# Side-chain changes in a minibinder against a Slackia kinase domain-containing protein

An exposed protein surface built from strands, loops and helix poses a mixed chemical problem. Its backbone groups need hydrogen-bond partners to replace water, its nonpolar side chains need a complementary shape, and its acidic groups are costly to bury unpaired. The target here, a protein kinase domain-containing protein from Slackia, presents all three.

Target sequence: MFSDDSSDSAPCALKVFSMREDSYTEWDMLVAHEDDLTVPSPYAVGLVEHGGVQRWAMLMEFVEGTSLSELMEDVRRRTGHGMFLEDALLIMAPIVRFAANCCHSRRVDVHRNIKPSNIVIDVNRATRLLDFGIASNARGGCC

Starting minibinder, 73 residues: SSGTYAVTRAEARAMIARALRRQRGPDDTEPSAPVEAYDEDRGRYVPARVDYETGYVLDEDGRELPLKYPRQQ

In silico complex, binder last:
């Protein structure tokens, strides 16, 4: 079997969980939204051996870019003021659209995980939401 | 969540294969483990096998499926 060496060195993101239920809950949510570029593409969920022990884990797309936290600090450092509202609104628009889509599906309380450290502006300047949050509550209202 | 790490695809395959080998019965000489793997073209999980040495996931026709970790029991 021949493999592409560049494919073998390509990065993935490995997220480690304490509980099986948390890993599968987040997996199911990413799969349900896999055609939405705002969230990482899900690759695998299950047990892996990491550091000599088995852990519940999820493999997903590695998103290269700058966190919104870092960007906000960088803007302040370079200019002496906070990010302009117009720029903030442009960055957040895909997140708001994603959250609205989740509310229509009645699947998760996504807004609890929307924070600057969970948001990345990728190398193509797209806004990505990385830490999707654990939906231990499968019913209920709008997101 | 507890943490997110960058790993290579090769590392990911090795981690999966090692986990499955640890679940292998002592009398099992098969070179691969049966799993269900997500087939993006079909939009569902299909029967597949994970090669214990390489971590590659192959469907029944020998086609490599993406690194979607098969669901476990």
């Amino acid at each position: 079997m021949f493999s592409d060496d560049s494919s073998d060195s390509a990065p993935c993101a490995l997220k480690v969980f304490s509980m099986r239920e948390d890993s599968y809950t987040e997996w199911d949510m990413l799969v349900a939204h896999e055609d939405d570029l705002t969230v990482p593409s899900p690759y695998a969920v299950g047990l892996v051996e990491h550091g000599g022990v088995q852990r519940w884990a999820m493999l997903m797309e590695f998103v290269e870019g700058t966190s919104l936290s870092e960007l906000m600090e960088d803007v302040r450092r370079r200019t002496g003021h906070g990010m302009f509202l117009e720029d903030a609104l442009l960055i957040m628009a895909p997140i708001v659209r994603f959250a609205a889509n989740c509310c229509h599906s009645r699947r998760v309380d996504v807004h609890r995980n929307i924070k600057p450290s969970n948001i990345v502006i990728d190398v193509n300047r797209a806004t990505r939401l990385l830490d999707f949050g654990i939906a231990s509550n499968a019913r209920g209202g709008c997101c | 969540s507890s943490g997110t790490y960058a790993v290579t695809r090769a590392e990911a395959r090795a981690m999966i294969a090692r986990a499955l080998r640890r679940q292998r019965g002592p009398d099992d000489t098969e070179p691969s483990a049966p799993v269900e793997a997500y087939d993006e073209d079909r939009g569902r999980y299909v029967p597949a096998r994970v090669d214990y040495e390489t971590g590659y996931v192959l469907d029944e026709d020998g086609r490599e499926l993406p690194l979607k970790y098969p669901r476990q029991q």

All structures and changes in binding described here are computed predictions, not laboratory measurements.

At the start, the binder's first strand pairs with target C12, L14 and V16. Its first helix runs from target D8 toward E49 and Q54, and its C-terminal loop lies against target Y43. Each design makes one change to the baseline, meaning the best design up to that point.

## A6R

The A6R variant is predicted to be better able to bind the target. In the binder's first strand, A6 rests against target F62. Arginine keeps that contact, reaches target P11 and forms a salt bridge with target E64. Its long aliphatic stem and charged tip plausibly suit a nonpolar patch with an acid beside it. A6R joins the baseline.

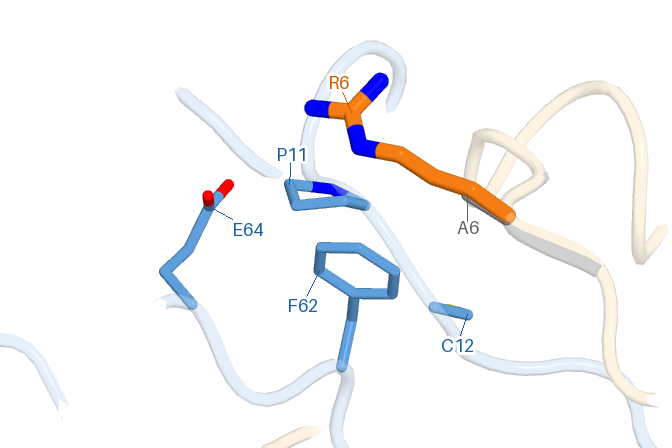
A6R beside target P11, C12, F62 and E64, with the old side chain gray, the new one orange and target residues blue. Only one of the repeated predictions is pictured each time, with dashes for its possible hydrogen bonds; the text goes by what most predictions agree on, which may be fewer bonds.

## R18M

Carrying R18M, the binder is expected to bind much like the baseline, which stays as it is. In the first helix, R18 both lies against target E49 and pairs with its charge. Methionine preserves only the packing, and binder M15 loses contact with target H50. The salt bridge appears dispensable when a flexible chain fills the space.

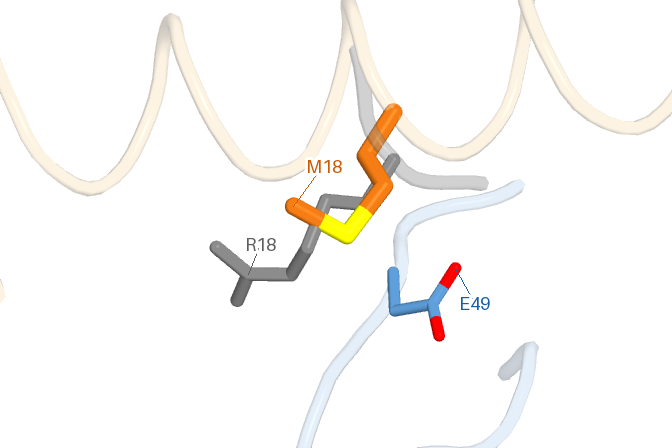
R18M beside target E49.

## R9Q

Compared with the baseline, R9Q is computed to bind equivalently and is not kept. At the start of the binder helix, both residues contact target S7, D8, A10 and C12. Glutamine retains the backbone hydrogen bond to target A10 and adds one to D8. This position seems to depend on main-chain placement more than on charge.

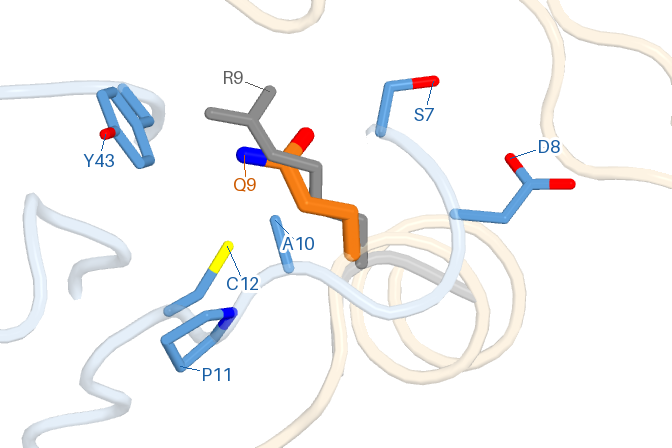
R9Q among target S7, D8, A10, P11, C12 and Y43.

## Y69L

The Y69L change is predicted to leave the binder far better able to bind. In the baseline, this loop tyrosine lies against target S41, Y43 and E61, without the backbone hydrogen bond to Y43 seen in the starting design. Leucine restores that bond and sits against target A44.

Binder R71 also gains contacts with target Y24 and W27 and a salt bridge to D28, although binder A19 loses its hydrogen bond to target Q54. The smaller side chain probably lets the loop settle differently, so part of the benefit may come through its neighbor. The baseline now carries A6R and Y69L.

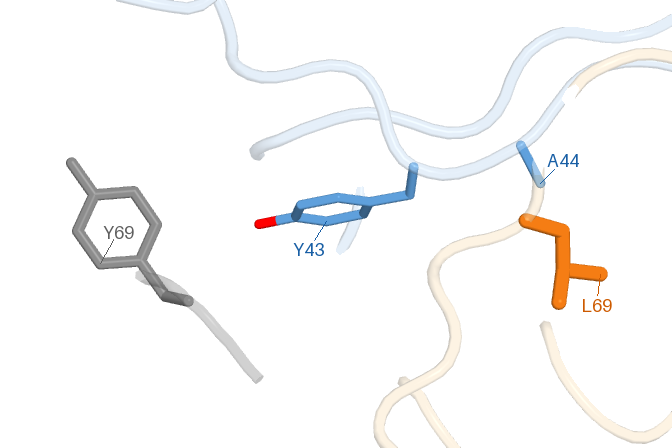
Y69L near target Y43 and A44, with the old binder superimposed on the new pose.

## E64V

With E64V, modelled binding is about the same as the baseline's, and the change is set aside. The binder's E64 is a loop residue with no consistent target contact, and valine only grazes target F2. A nonpolar side chain presumably gains little where there is so little surface to bury.

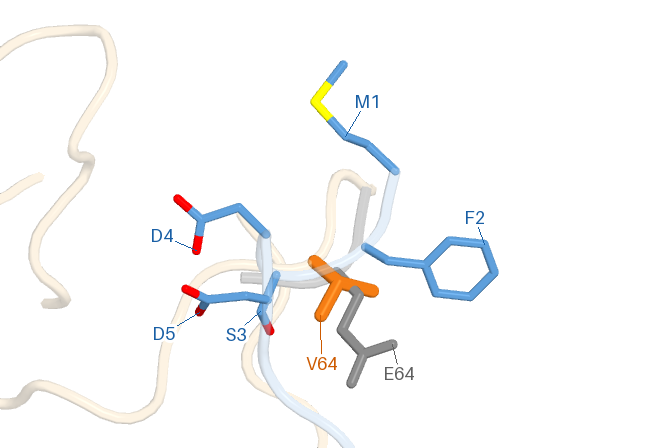
Binder change E64V near target M1, F2, S3, D4 and D5.

## K68N

Set against the baseline, K68N is computed to bind far worse, so lysine stays. This loop residue forms a salt bridge with target E34 and a hydrogen bond to the backbone of target P42. Asparagine, shorter and neutral, finds no lasting partner.

Binder L67 also loses target L59, and binder R71 loses target Y24 and D28. New packing by binder Y5 and M15 does not compensate. Lysine's reach and charge appear to anchor the surrounding loop.

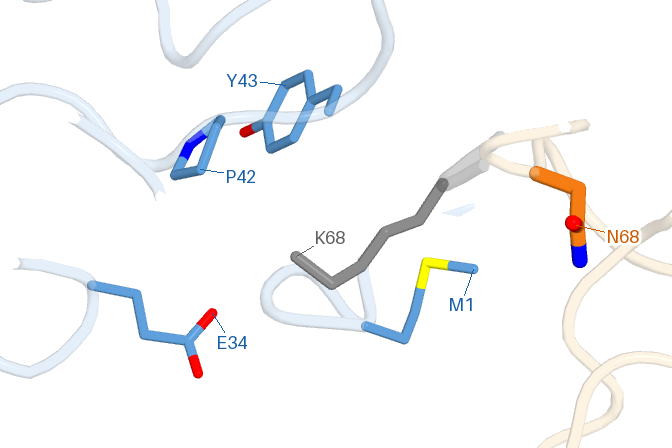
K68N with target M1, E34, P42 and Y43.

## P70Q

The P70Q variant is expected to be better able to bind the target. The loop proline only brushes target W27, and glutamine makes no persistent contact, so the contacts do not explain the gain. Relief of proline's backbone constraint is one possibility. P70Q is carried forward with A6R and Y69L.

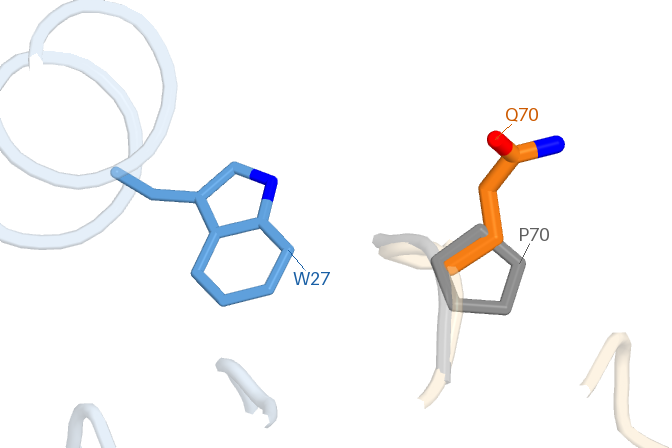
P70Q near target W27.

## Q72I

Carrying Q72I, the design is predicted to be a weaker binder than the baseline and is dropped. Near the binder's C terminus, the Q72 backbone hydrogen-bonds to target Y24, whereas isoleucine pairs with the backbone of target V45.

Binder Q73 takes over the bond to Y24, and binder I16 and K68 gain contacts with target L59 and S41, respectively. However, binder M15 loses its hold on target E49 and H50. The rearranged tail may be accommodated at the helix's expense.

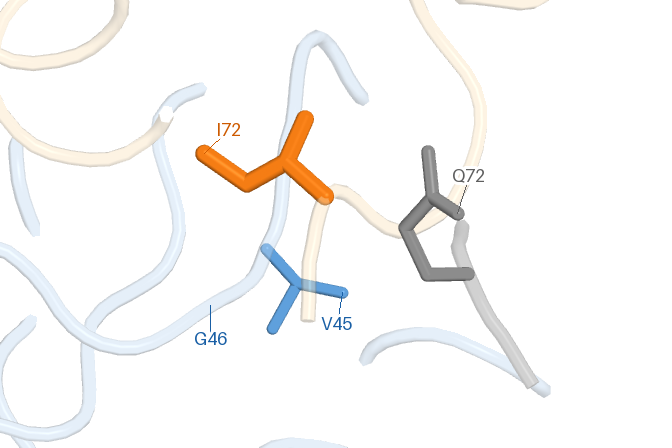
Q72I near target V45 and G46, with the old binder superimposed on the new pose.

## R71Y

Relative to the baseline, the computed binding of R71Y is far worse, and arginine is retained. From the binder loop, R71 lies against target Y24 and W27 and pairs with D28. Tyrosine instead contacts target V45 and G46 and hydrogen-bonds to the L47 backbone. Binder K68 and Q72 lose their hydrogen bonds to target P42 and Y24.

Aromatic rings beside a carboxylate are a natural setting for arginine. Tyrosine cannot supply the charge, which may explain why it settles elsewhere.

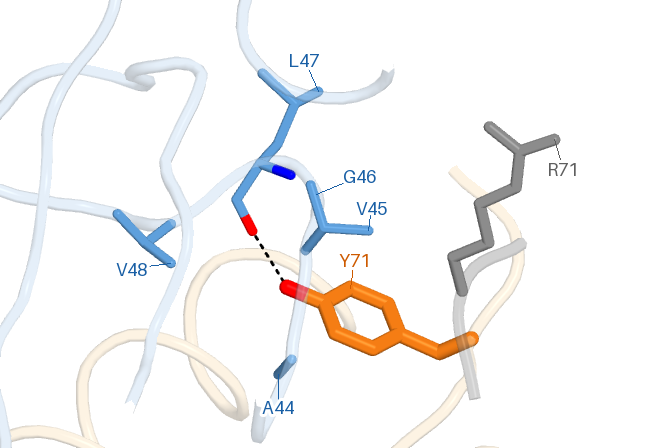
R71Y along target A44 to V48, with the old binder superimposed on the new pose.

## Q72N

The Q72N change is predicted to leave the binder about as able to bind, and is not adopted. The backbone hydrogen bond from binder Q72 to target Y24 gives way to a glancing contact. That bond therefore seems to matter little, and the penalty for isoleucine more likely reflects the wider rearrangement that accompanies it.

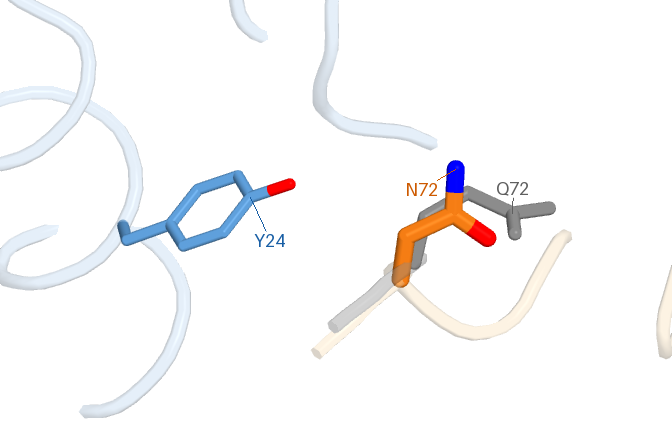
Q72N beside target Y24.

## L69P

With L69P, the binder is expected to be far weaker than the baseline, so leucine remains. L69 pairs with the backbone of target Y43 and contacts A44, while proline merely skims Y43. Binder K68 loses its bond to target P42, and binder R71 leaves target Y24 and W27, though the binder helix gains some packing.

Proline has no amide hydrogen to donate and restricts the main chain. Either property could unseat this loop.

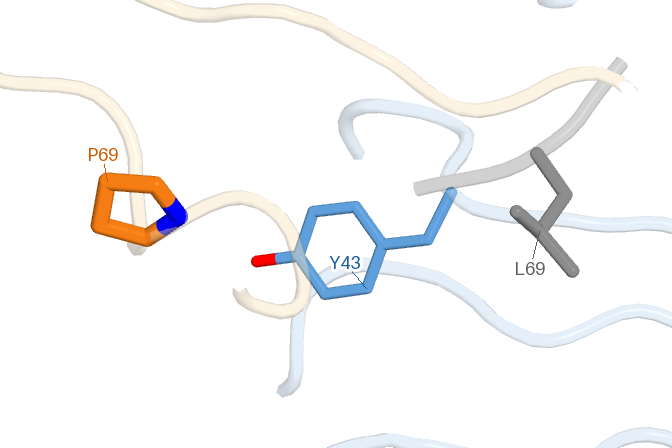
L69P beside target Y43, with the old binder superimposed on the new pose.

## A10R

Weighed against the baseline, A10R has equivalent predicted binding and is left out. Binder A10, early in the helix, touches target D8 and shares a backbone hydrogen bond with it. Arginine keeps both and adds a salt bridge. Binder R13 pairs with this aspartate in the starting design, so another positive charge may be redundant.

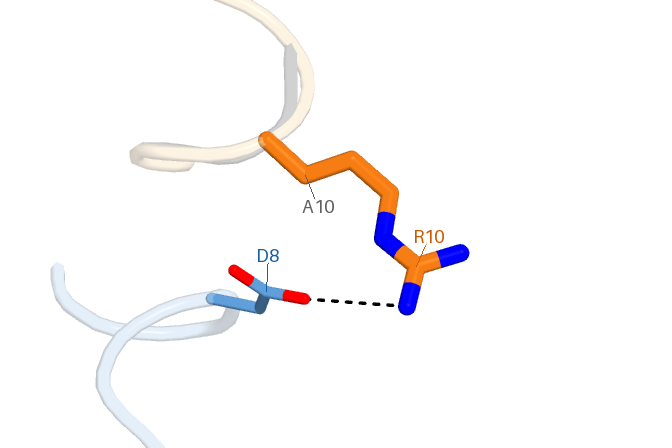
Binder change A10R beside target D8.

## G3N

The G3N variant is modelled as just as able to bind the target, and glycine stays. In the binder's first strand, both residues pair with the backbone of target V16, and asparagine adds a side-chain hydrogen bond to that backbone. Such a bond may do little more than replace one with water.

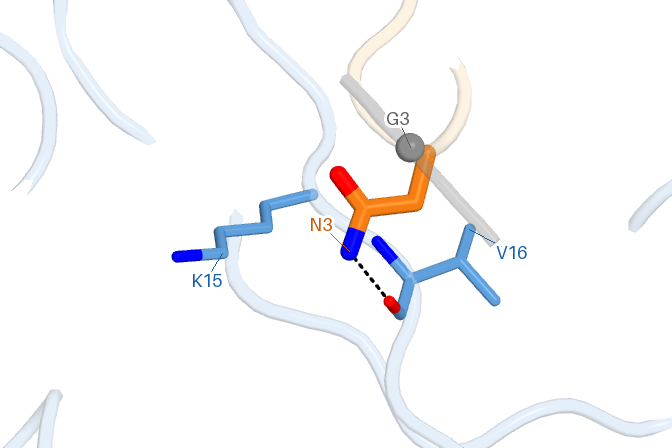
G3N beside target K15 and V16.

## Q23L

Carrying Q23L, the binder is predicted to bind more weakly than the baseline, and the change is discarded. In the first helix, Q23 lightly touches target L47 and Q54. Leucine packs against L47, and binder R9 gains contacts with target A10 and Y43.

Meanwhile, binder K68 loses target E34 and P42, and binder L69 loses target A44. The local nonpolar gain seems to be outweighed by a loosened C-terminal loop.

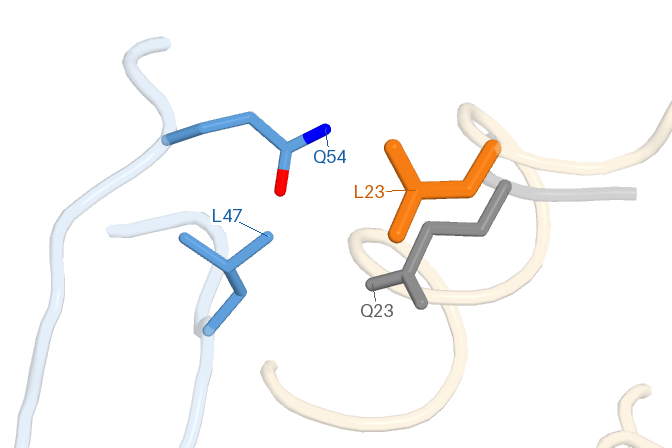
Q23L near target L47 and Q54.

## S1T

Against the baseline, S1T is computed to bind about equally and is not retained. The binder's N-terminal serine has no stable target contact, and threonine makes only marginal ones with target V16, S18 and R55. The chain end is probably too loosely held for an added methyl group to matter.

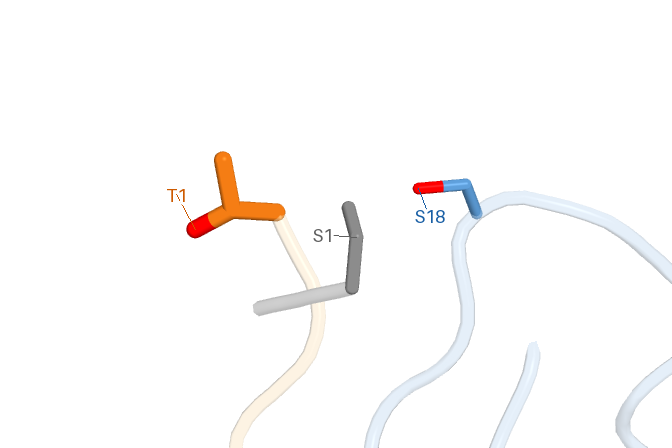
S1T near target S18, with the old binder superimposed on the new pose.

## R18F

The R18F change is predicted to leave the binder less able to bind, so arginine is kept. Phenylalanine still lies against target E49 but forms no salt bridge. Methionine gives up the same bridge without penalty, so lost charge alone is an unlikely cause.

Both changes separate binder M15 from target H50, but only phenylalanine also costs M15 its packing and backbone hydrogen bond with target E49. The rigid ring may disturb the seating of the helix.

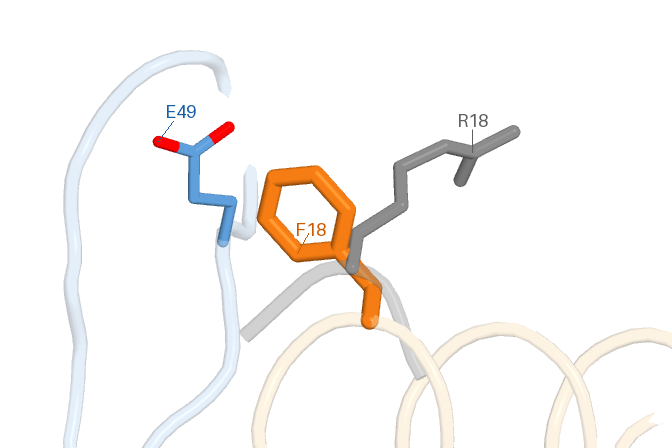
R18F beside target E49.

## The resulting design and the target's preferences

The best design combines A6R, Y69L and P70Q. It is predicted to bind far better than the starting design, and its interface is modelled with confidence.

Final sequence: SSGTYRVTRAEARAMIARALRRQRGPDDTEPSAPVEAYDEDRGRYVPARVDYETGYVLDEDGRELPLKLQRQQ

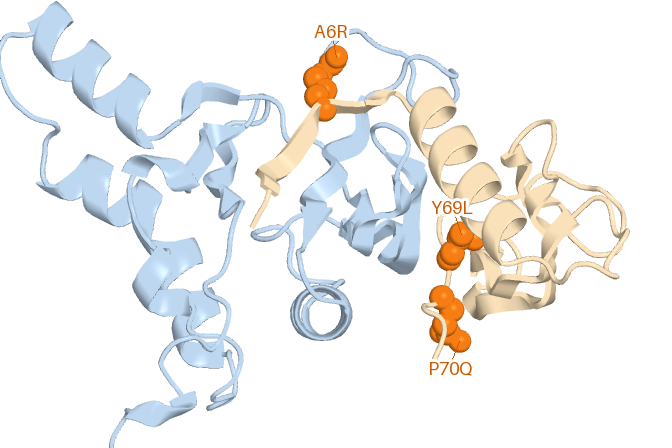
The final complex, with the target pale blue, the binder pale orange and the side chains changed by A6R, Y69L and P70Q as orange spheres.

The predictions favor a binder strand whose G3, Y5 and V7 pair with the backbone of target V16, L14 and C12. Arginine is preferred to alanine at binder position 6. Its packing on target P11 and F62 persists in the final model, whereas its salt bridge does not. In the binder helix, positions 9 and 10 supply backbone bonds around target D8, and M15 lies against target L14, E49 and H50. Binder position 18 accepts a long, flexible chain, charged or neutral.

The largest predicted effects lie in the binder's C-terminal loop. The favored residues are lysine at 68 for target E34 and P42, leucine at 69 with its backbone bonded to target Y43, and arginine at 71 for target Y24, W27 and D28. Glutamine is preferred to proline at 70.

The predictions disfavor asparagine at binder position 68, proline at 69 and tyrosine at 71. They also argue against phenylalanine at 18, leucine at 23 and isoleucine at 72, nonpolar replacements that each make a local contact while established contacts elsewhere are lost.